An arginine on one helix is the landmark of this site, offering a binder both its long side chain and its backbone. It belongs to an SCP2 domain-containing protein from Bacillaceae, and the binder here is a nanobody. All structures and effects described come from computation on modelled interfaces, with nothing measured at the bench.

The target sequence is: MRESIELFANEVGGKAHILQLIKKLDLCLKLESEKEEVYLVFKGGRVELLTSNLNSQFQITIKGSEASIAGLLKGEFKLRQGLRWGYYTVEDGPFRDLLVLESIFYLARPLSA

The starting nanobody, numbered sequentially rather than by an antibody scheme, is: EVQLLESGGGEVQPGGSLRLSCAASGFTFSFYGMSWYRQAPGKQREWVSTIDIFGGTNYAESVKGRFTISRDNAKNTLYLQMSSLRAEDTAVYYCAKVGDSDDYDDYGGFYYWGQGTLVTVKP

This is the structural model for those sequences.
Amino acid sequence: MRESIELFANEVGGKAHILQLIKKLDLCLKLESEKEEVYLVFKGGRVELLTSNLNSQFQITIKGSEASIAGLLKGEFKLRQGLRWGYYTVEDGPFRDLLVLESIFYLARPLSA
Amino acid sequence: EVQLLESGGGEVQPGGSLRLSCAASGFTFSFYGMSWYRQAPGKQREWVSTIDIFGGTNYAESVKGRFTISRDNAKNTLYLQMSSLRAEDTAVYYCAKVGDSDDYDDYGGFYYWGQGTLVTVKP
């Protein structure tokens, strides 16, 4: 999971249109796999990784296998497609923020030059 | 019309086993991942397990090693084999399907639900 988050962070830093989408978010996303849980905090136009002790401030939880969450973070499929396929479940959260997250993750896909 | 009909619930002693079934209709069953959720009296509904369209499975930590999700696409049926049951497994169990619409309802419109089947594990 951490490797996929690092790749995501690198792609975000290089794409101005993704940064504009991140500015629309003020939320904590919990990503929970069979091995660990991590938190992506979107605030102030920035995204920050937290790995422990976030006191019930998350607004969206995605639960799935490590491989499925990695695929989502790499933009290998759209968030709603993975949900339909059963790769993960989504708990709680405003639908508008979920759609912004879908765009961010899909657009962060590494592109071949 | 989407229909999900759970069955197989009942009363069982601690350490016992039950098999839940969910008969699905009104959609192409093989195109969707399917999930089980449960709700104990006075508590929020919680996720139990999901099986994806390729047969991959995932479980809540509280049931891992004791519950097995499976599906039979030819019969449009989802299963949950429960073993080593404990008092805390007492709940109404629900079969769940992700919604089809691009217009998911906010805050809980992501899923279609069955009517539920009650599992009671005696103290």
């Amino acid at each position: 999971m951490r490797e996929s988050i690092e790749l995501f962070a690198n792609e975000v830093g290089g794409k101005a249109h993704i940064l504009q989408l991140i500015k629309k978010l003020d939320l904590c996303l919990k990503l929970e796999s069979e091995k660990e849980e991590v938190y992506l905090v979107f605030k102030g136009g920035r995204v920050e990784l937290l790995t422990s002790n976030l006191n019930s401030q998350f607004q969206i939880t995605i639960k799935g296998s490590e491989a499925s969450i990695a695929g989502l973070l790499k933009g290998e499929f759209k968030l709603r497609q993975g949900l339909r396929w059963g790769y993960y479940t989504v708990e709680d959260g405003p639908f508008r923020d979920l759609l912004v997250l879908e765009s961010i993750f899909y657009l962060a896909r590494p592109l071949s030059a | 019309e989407v229909q999900l009909l759970e069955s197989g619930g009942g009363e069982v002693q601690p350490g016992g086993s039950l098999r839940l079934s969910c008969a699905a209709s009104g959609f192409t069953f093989s195109f969707y991942g399917m999930s089980w959720y449960r709700q104990a009296p006075g508590k929020q509904r919680e996720w139990v397990s999901t099986i994806d369209i390729f047969g991959g499975t995932n479980y809540a930590e509280s049931v891992k090693g004791r519950f097995t999700i499976s599906r039979d696409n030819a019969k449009n049926t989802l299963y949950l084999q429960m073993s080593s049951l404990r008092a805390e497994d007492t709940a109404v169990y629900y079969c769940a399907k992700v919604g089809d619409s691009d217009d998911y309802d906010d805050y809980g419109g992501f899923y279609y639900w069955g009517q539920g089947t009650l599992v009671t594990v005696k103290p």

In the starting model, CDR1 gathers around that arginine, target R84, while CDR2 lies along target W85, G86 and Y87. CDR3 covers a largely hydrophobic patch formed by target L83, V90, F95 and L98, and framework W47 rests against target K63 and T89.

The first round swaps G to D at position 33, in CDR1, and predicted affinity falls. The glycine makes a backbone-to-backbone hydrogen bond with target R84, whereas the aspartate variant cannot be placed reliably. Such a close approach of main chains probably leaves little room for a charged side chain.

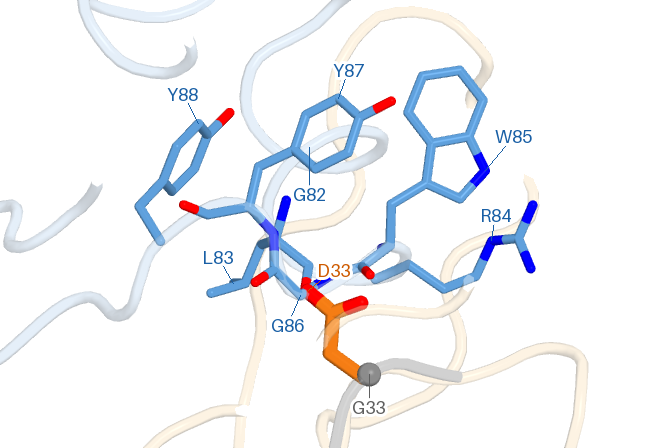
G to D at position 33 is laid onto the earlier pose, with the old residue gray, the new side chain orange and target residues, including R84, W85 and G86, blue. Only one of the repeated predictions is pictured each time, with dashes for its possible hydrogen bonds; the text counts only contacts that most of the models share.

Y to E at position 32 is predicted to be harmless. Glutamate lies against target R84 as the tyrosine does and adds a salt bridge. However, binder K97 now brings a like charge near R84, and neighboring contacts shift, so gains and losses may cancel. The starting design remains the current lead.

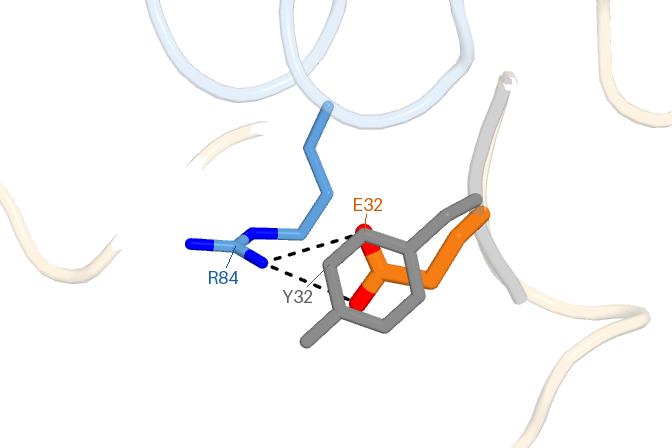
Y to E at position 32 is shown beside target R84.

With F to R at position 110, in CDR3, predicted affinity holds about level. The ring's packing against target V90, F95 and L98 gives way to hydrogen bonds with the backbone of target D92 and G93. This looks like an even trade of nonpolar for polar contact, and the swap is not kept.

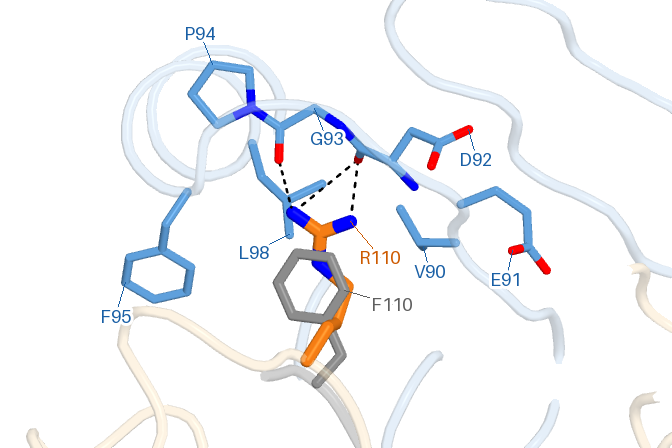
F to R at position 110 is shown with target V90, D92, G93, F95 and L98.

In CDR2, T to K at position 50 is predicted to impair binding. Threonine sits against target G86, and with lysine the model finds no dependable arrangement. A long, charged side chain is probably hard to accommodate so near the target's backbone.

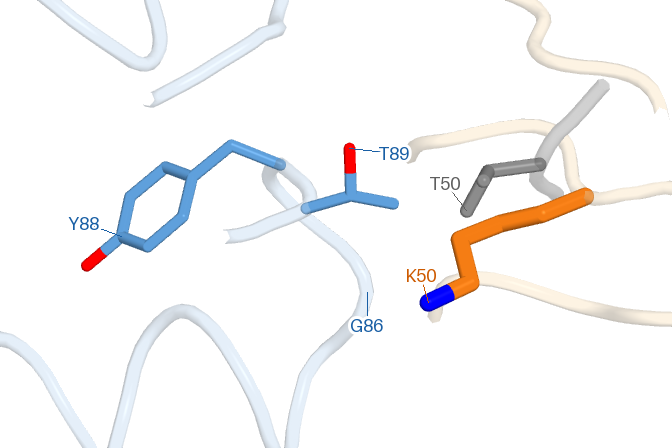
T to K at position 50 appears with target G86, Y88 and T89.

The next round tries S to F at position 101, and predicted affinity rises. This CDR3 serine has no consistent partner, while phenylalanine reaches target R80, L83 and F95. Covering that surface appears to outweigh the loss of two contacts, the backbone hydrogen bond from binder F31 to target R84 and the packing of binder Y104 against target R80. This variant becomes the current lead.

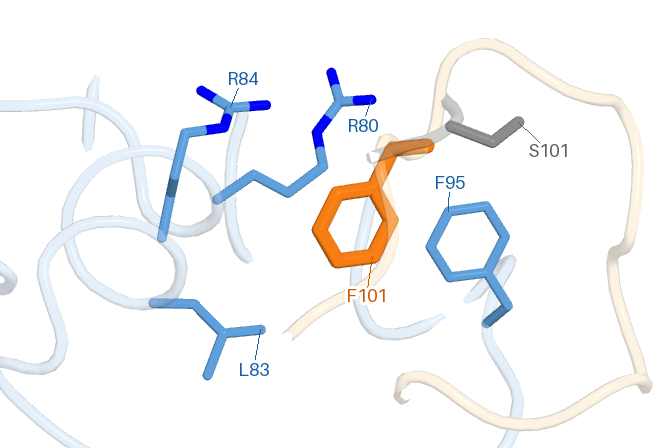
S to F at position 101 is shown among target R80, L83, R84 and F95.

Y to F at position 111, also in CDR3, is predicted to be harmful. The tyrosine hydrogen-bonds to the backbone of target V90, and the phenylalanine variant has no trustworthy placement. Since only the hydroxyl is removed, that bond likely helps anchor the loop.

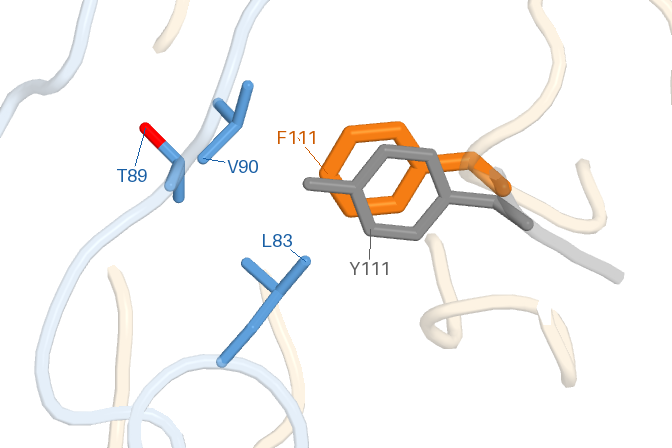
Y to F at position 111 appears with target L83, T89 and V90.

Swapping Y to W at position 32 leaves predicted binding essentially unchanged. Either ring leans on target R84, as aromatics often do with arginine, and the larger one finds no new partner. The tyrosine stays.

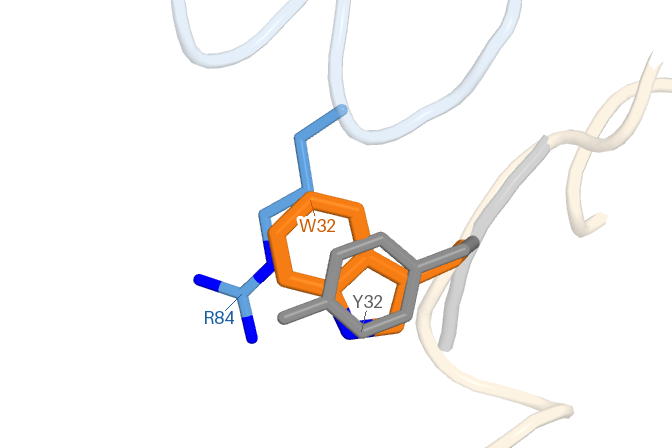
Y to W at position 32 is shown next to target R84.

With Y to E at position 111, predicted affinity falls sharply. No convincing pose remains to show what becomes of the bond to target V90. Glutamate lacks the ring and normally cannot donate a side-chain hydrogen bond, which may explain why it costs more than phenylalanine.

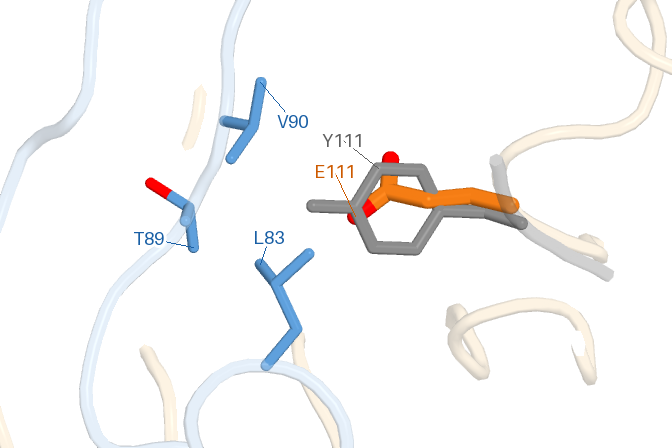
Y to E at position 111 is drawn with target L83, T89 and V90.

Y to D at position 32 is predicted to impair binding. Aspartate keeps the contact with target R84 and forms a salt bridge, just as glutamate does without penalty on the earlier lead. The contacts do not explain the difference, but they do show that a new charge pair is no guarantee of a gain.

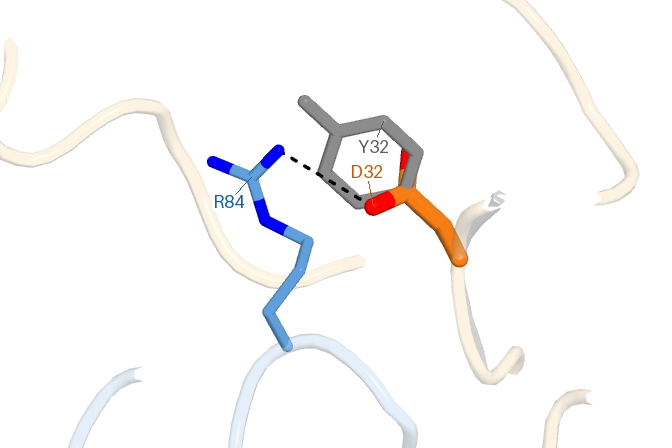
Y to D at position 32 appears alongside target R84.

F to P at position 31 is predicted to be harmless. In the current lead this CDR1 phenylalanine only grazes target R84 and W85, and proline does the same. The side chain seems to contribute little, and the swap is left behind.

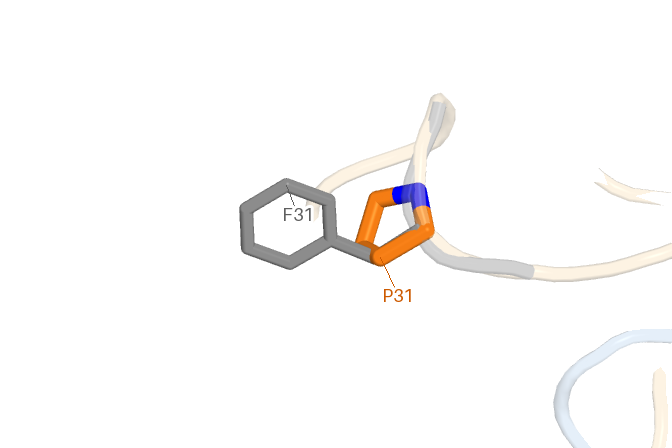
F to P at position 31 is shown with no target residue near enough to draw.

V to I at position 98, in CDR3, is predicted to improve binding. Valine touches target L83 and R84; isoleucine keeps only the L83 contact, while binder Y111 now also packs against target V90. The extra carbon may tighten the fit of the loop on the hydrophobic patch. I98 joins F101 in the current lead.

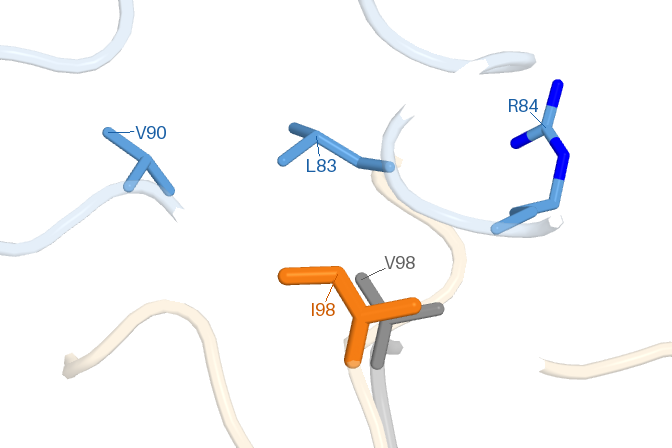
V to I at position 98 is shown with target L83, R84 and V90.

On swapping I to L at position 98, predicted affinity falls steeply. Isoleucine rests on target L83, but its isomer yields no reliable complex. Shape is the likely reason, since valine and isoleucine both branch next to the backbone and leucine branches one carbon farther out.

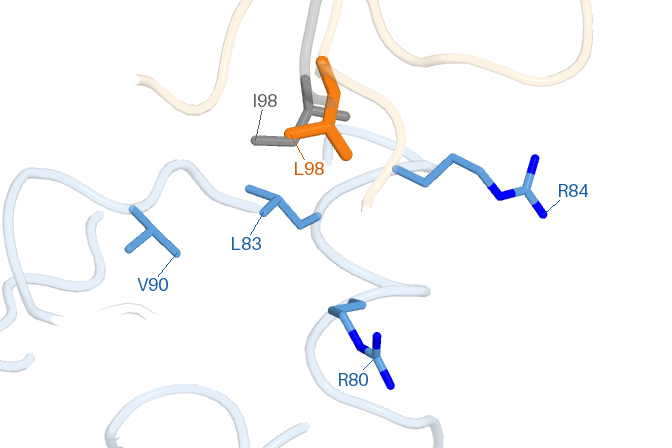
I to L at position 98 appears among target R80, L83, R84 and V90.

F to I at position 101 is predicted to be harmful. Isoleucine still meets target R80 but loses L83 and F95, suggesting that it cannot span the patch. Binder F31 regains its backbone bond to target R84, but binder Y111 no longer packs against target V90, and a salt bridge that the current lead makes between binder D106 and target R96 disappears.

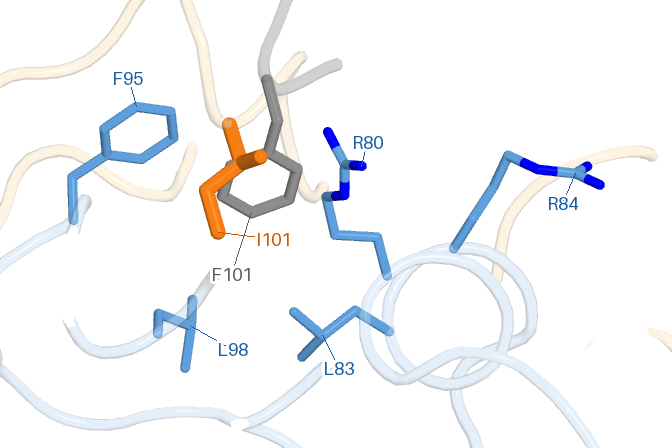
F to I at position 101 is drawn with target R80, L83 and F95.

I to K at position 53, in CDR2, is predicted to impair binding severely. Isoleucine lies against target W85 while their backbones share a hydrogen bond, and the lysine variant has no well-defined pose. Putting a flexible, charged residue here plausibly unsettles both interactions.

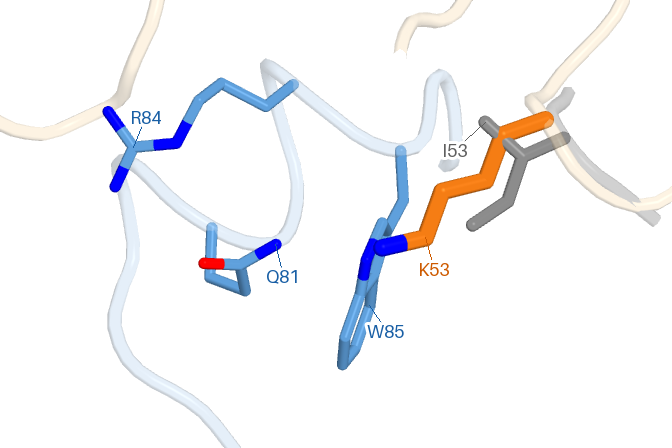
I to K at position 53 is laid onto the earlier pose near target Q81, R84 and W85.

Y to S at position 111 is predicted to be very harmful. By now the tyrosine both packs against target V90 and bonds to its backbone, and with serine the placement becomes uncertain. Serine has a hydroxyl too, but presumably lacks the reach and surface to do either job.

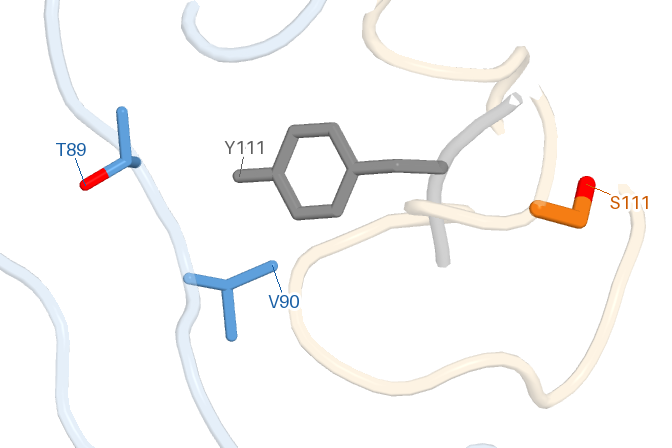
Y to S at position 111 is laid onto the earlier pose beside target T89 and V90.

With G to I at position 99, in CDR3, predicted affinity rises. Neither residue holds a steady contact with the target, and the salt bridge from binder D106 to target R96 is lost, so the contacts do not account for the gain. Replacing a flexible glycine might stiffen the loop. I99 is carried into the current lead.

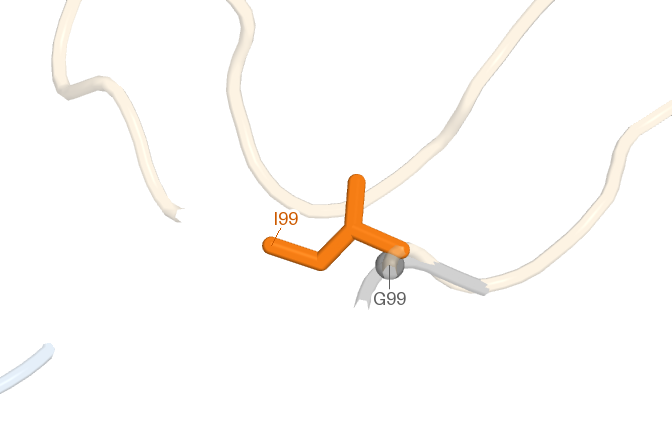
G to I at position 99 is shown with no target residue close enough to include.

F to L at position 101 is predicted to impair binding. Leucine retains target R80 and F95 but misses L83, and a new salt bridge from binder D102 to target R80 apparently fails to compensate. Both aliphatic replacements lose target L83, which suggests that the breadth of the ring matters.

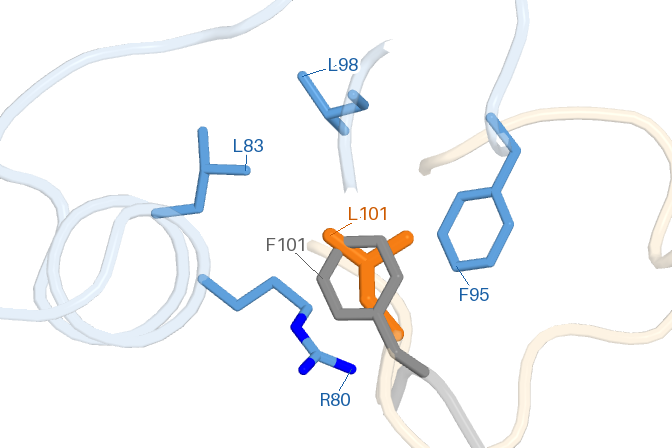
F to L at position 101 appears with target R80, L83, F95 and L98.

The best design of the series combines S to F at position 101, V to I at position 98 and G to I at position 99. Its predicted binding is far better than that of the start, although the modelled interface carries only moderate confidence.

Its sequence is: EVQLLESGGGEVQPGGSLRLSCAASGFTFSFYGMSWYRQAPGKQREWVSTIDIFGGTNYAESVKGRFTISRDNAKNTLYLQMSSLRAEDTAVYYCAKIIDFDDYDDYGGFYYWGQGTLVTVKP

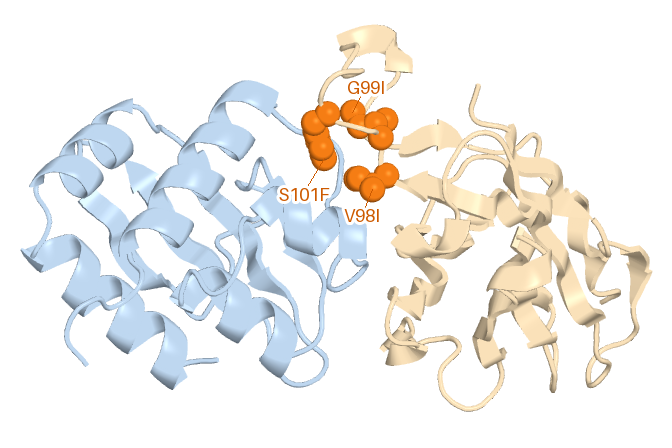
The whole final complex shows the target in pale blue and the binder in pale orange, with side chains that differ from the start as orange spheres.

For this target, the predictions favor a binder that hydrogen-bonds to the backbone at R84, W85 and V90 and fits closely over the neighboring hydrophobic patch. On the nanobody, those bonds come from G33, I53 and Y111, the last apparently needing both its ring and its hydroxyl. Over the patch, they favor phenylalanine at position 101 to span target R80, L83 and F95, and a beta-branched residue at 98, preferably isoleucine. Isoleucine is also preferred to glycine at 99, for reasons the contacts leave open.

Binder positions 31 and 110 tolerate the very different residues tried, and position 32 accepts tyrosine, tryptophan or glutamate, though aspartate is disfavored. The predictions also argue against aspartate at 33, lysine at 50 or 53, leucine at 98, and giving up the aromatic side chains at 101 or 111. Throughout, they reward a well-fitted shape more than an added salt bridge.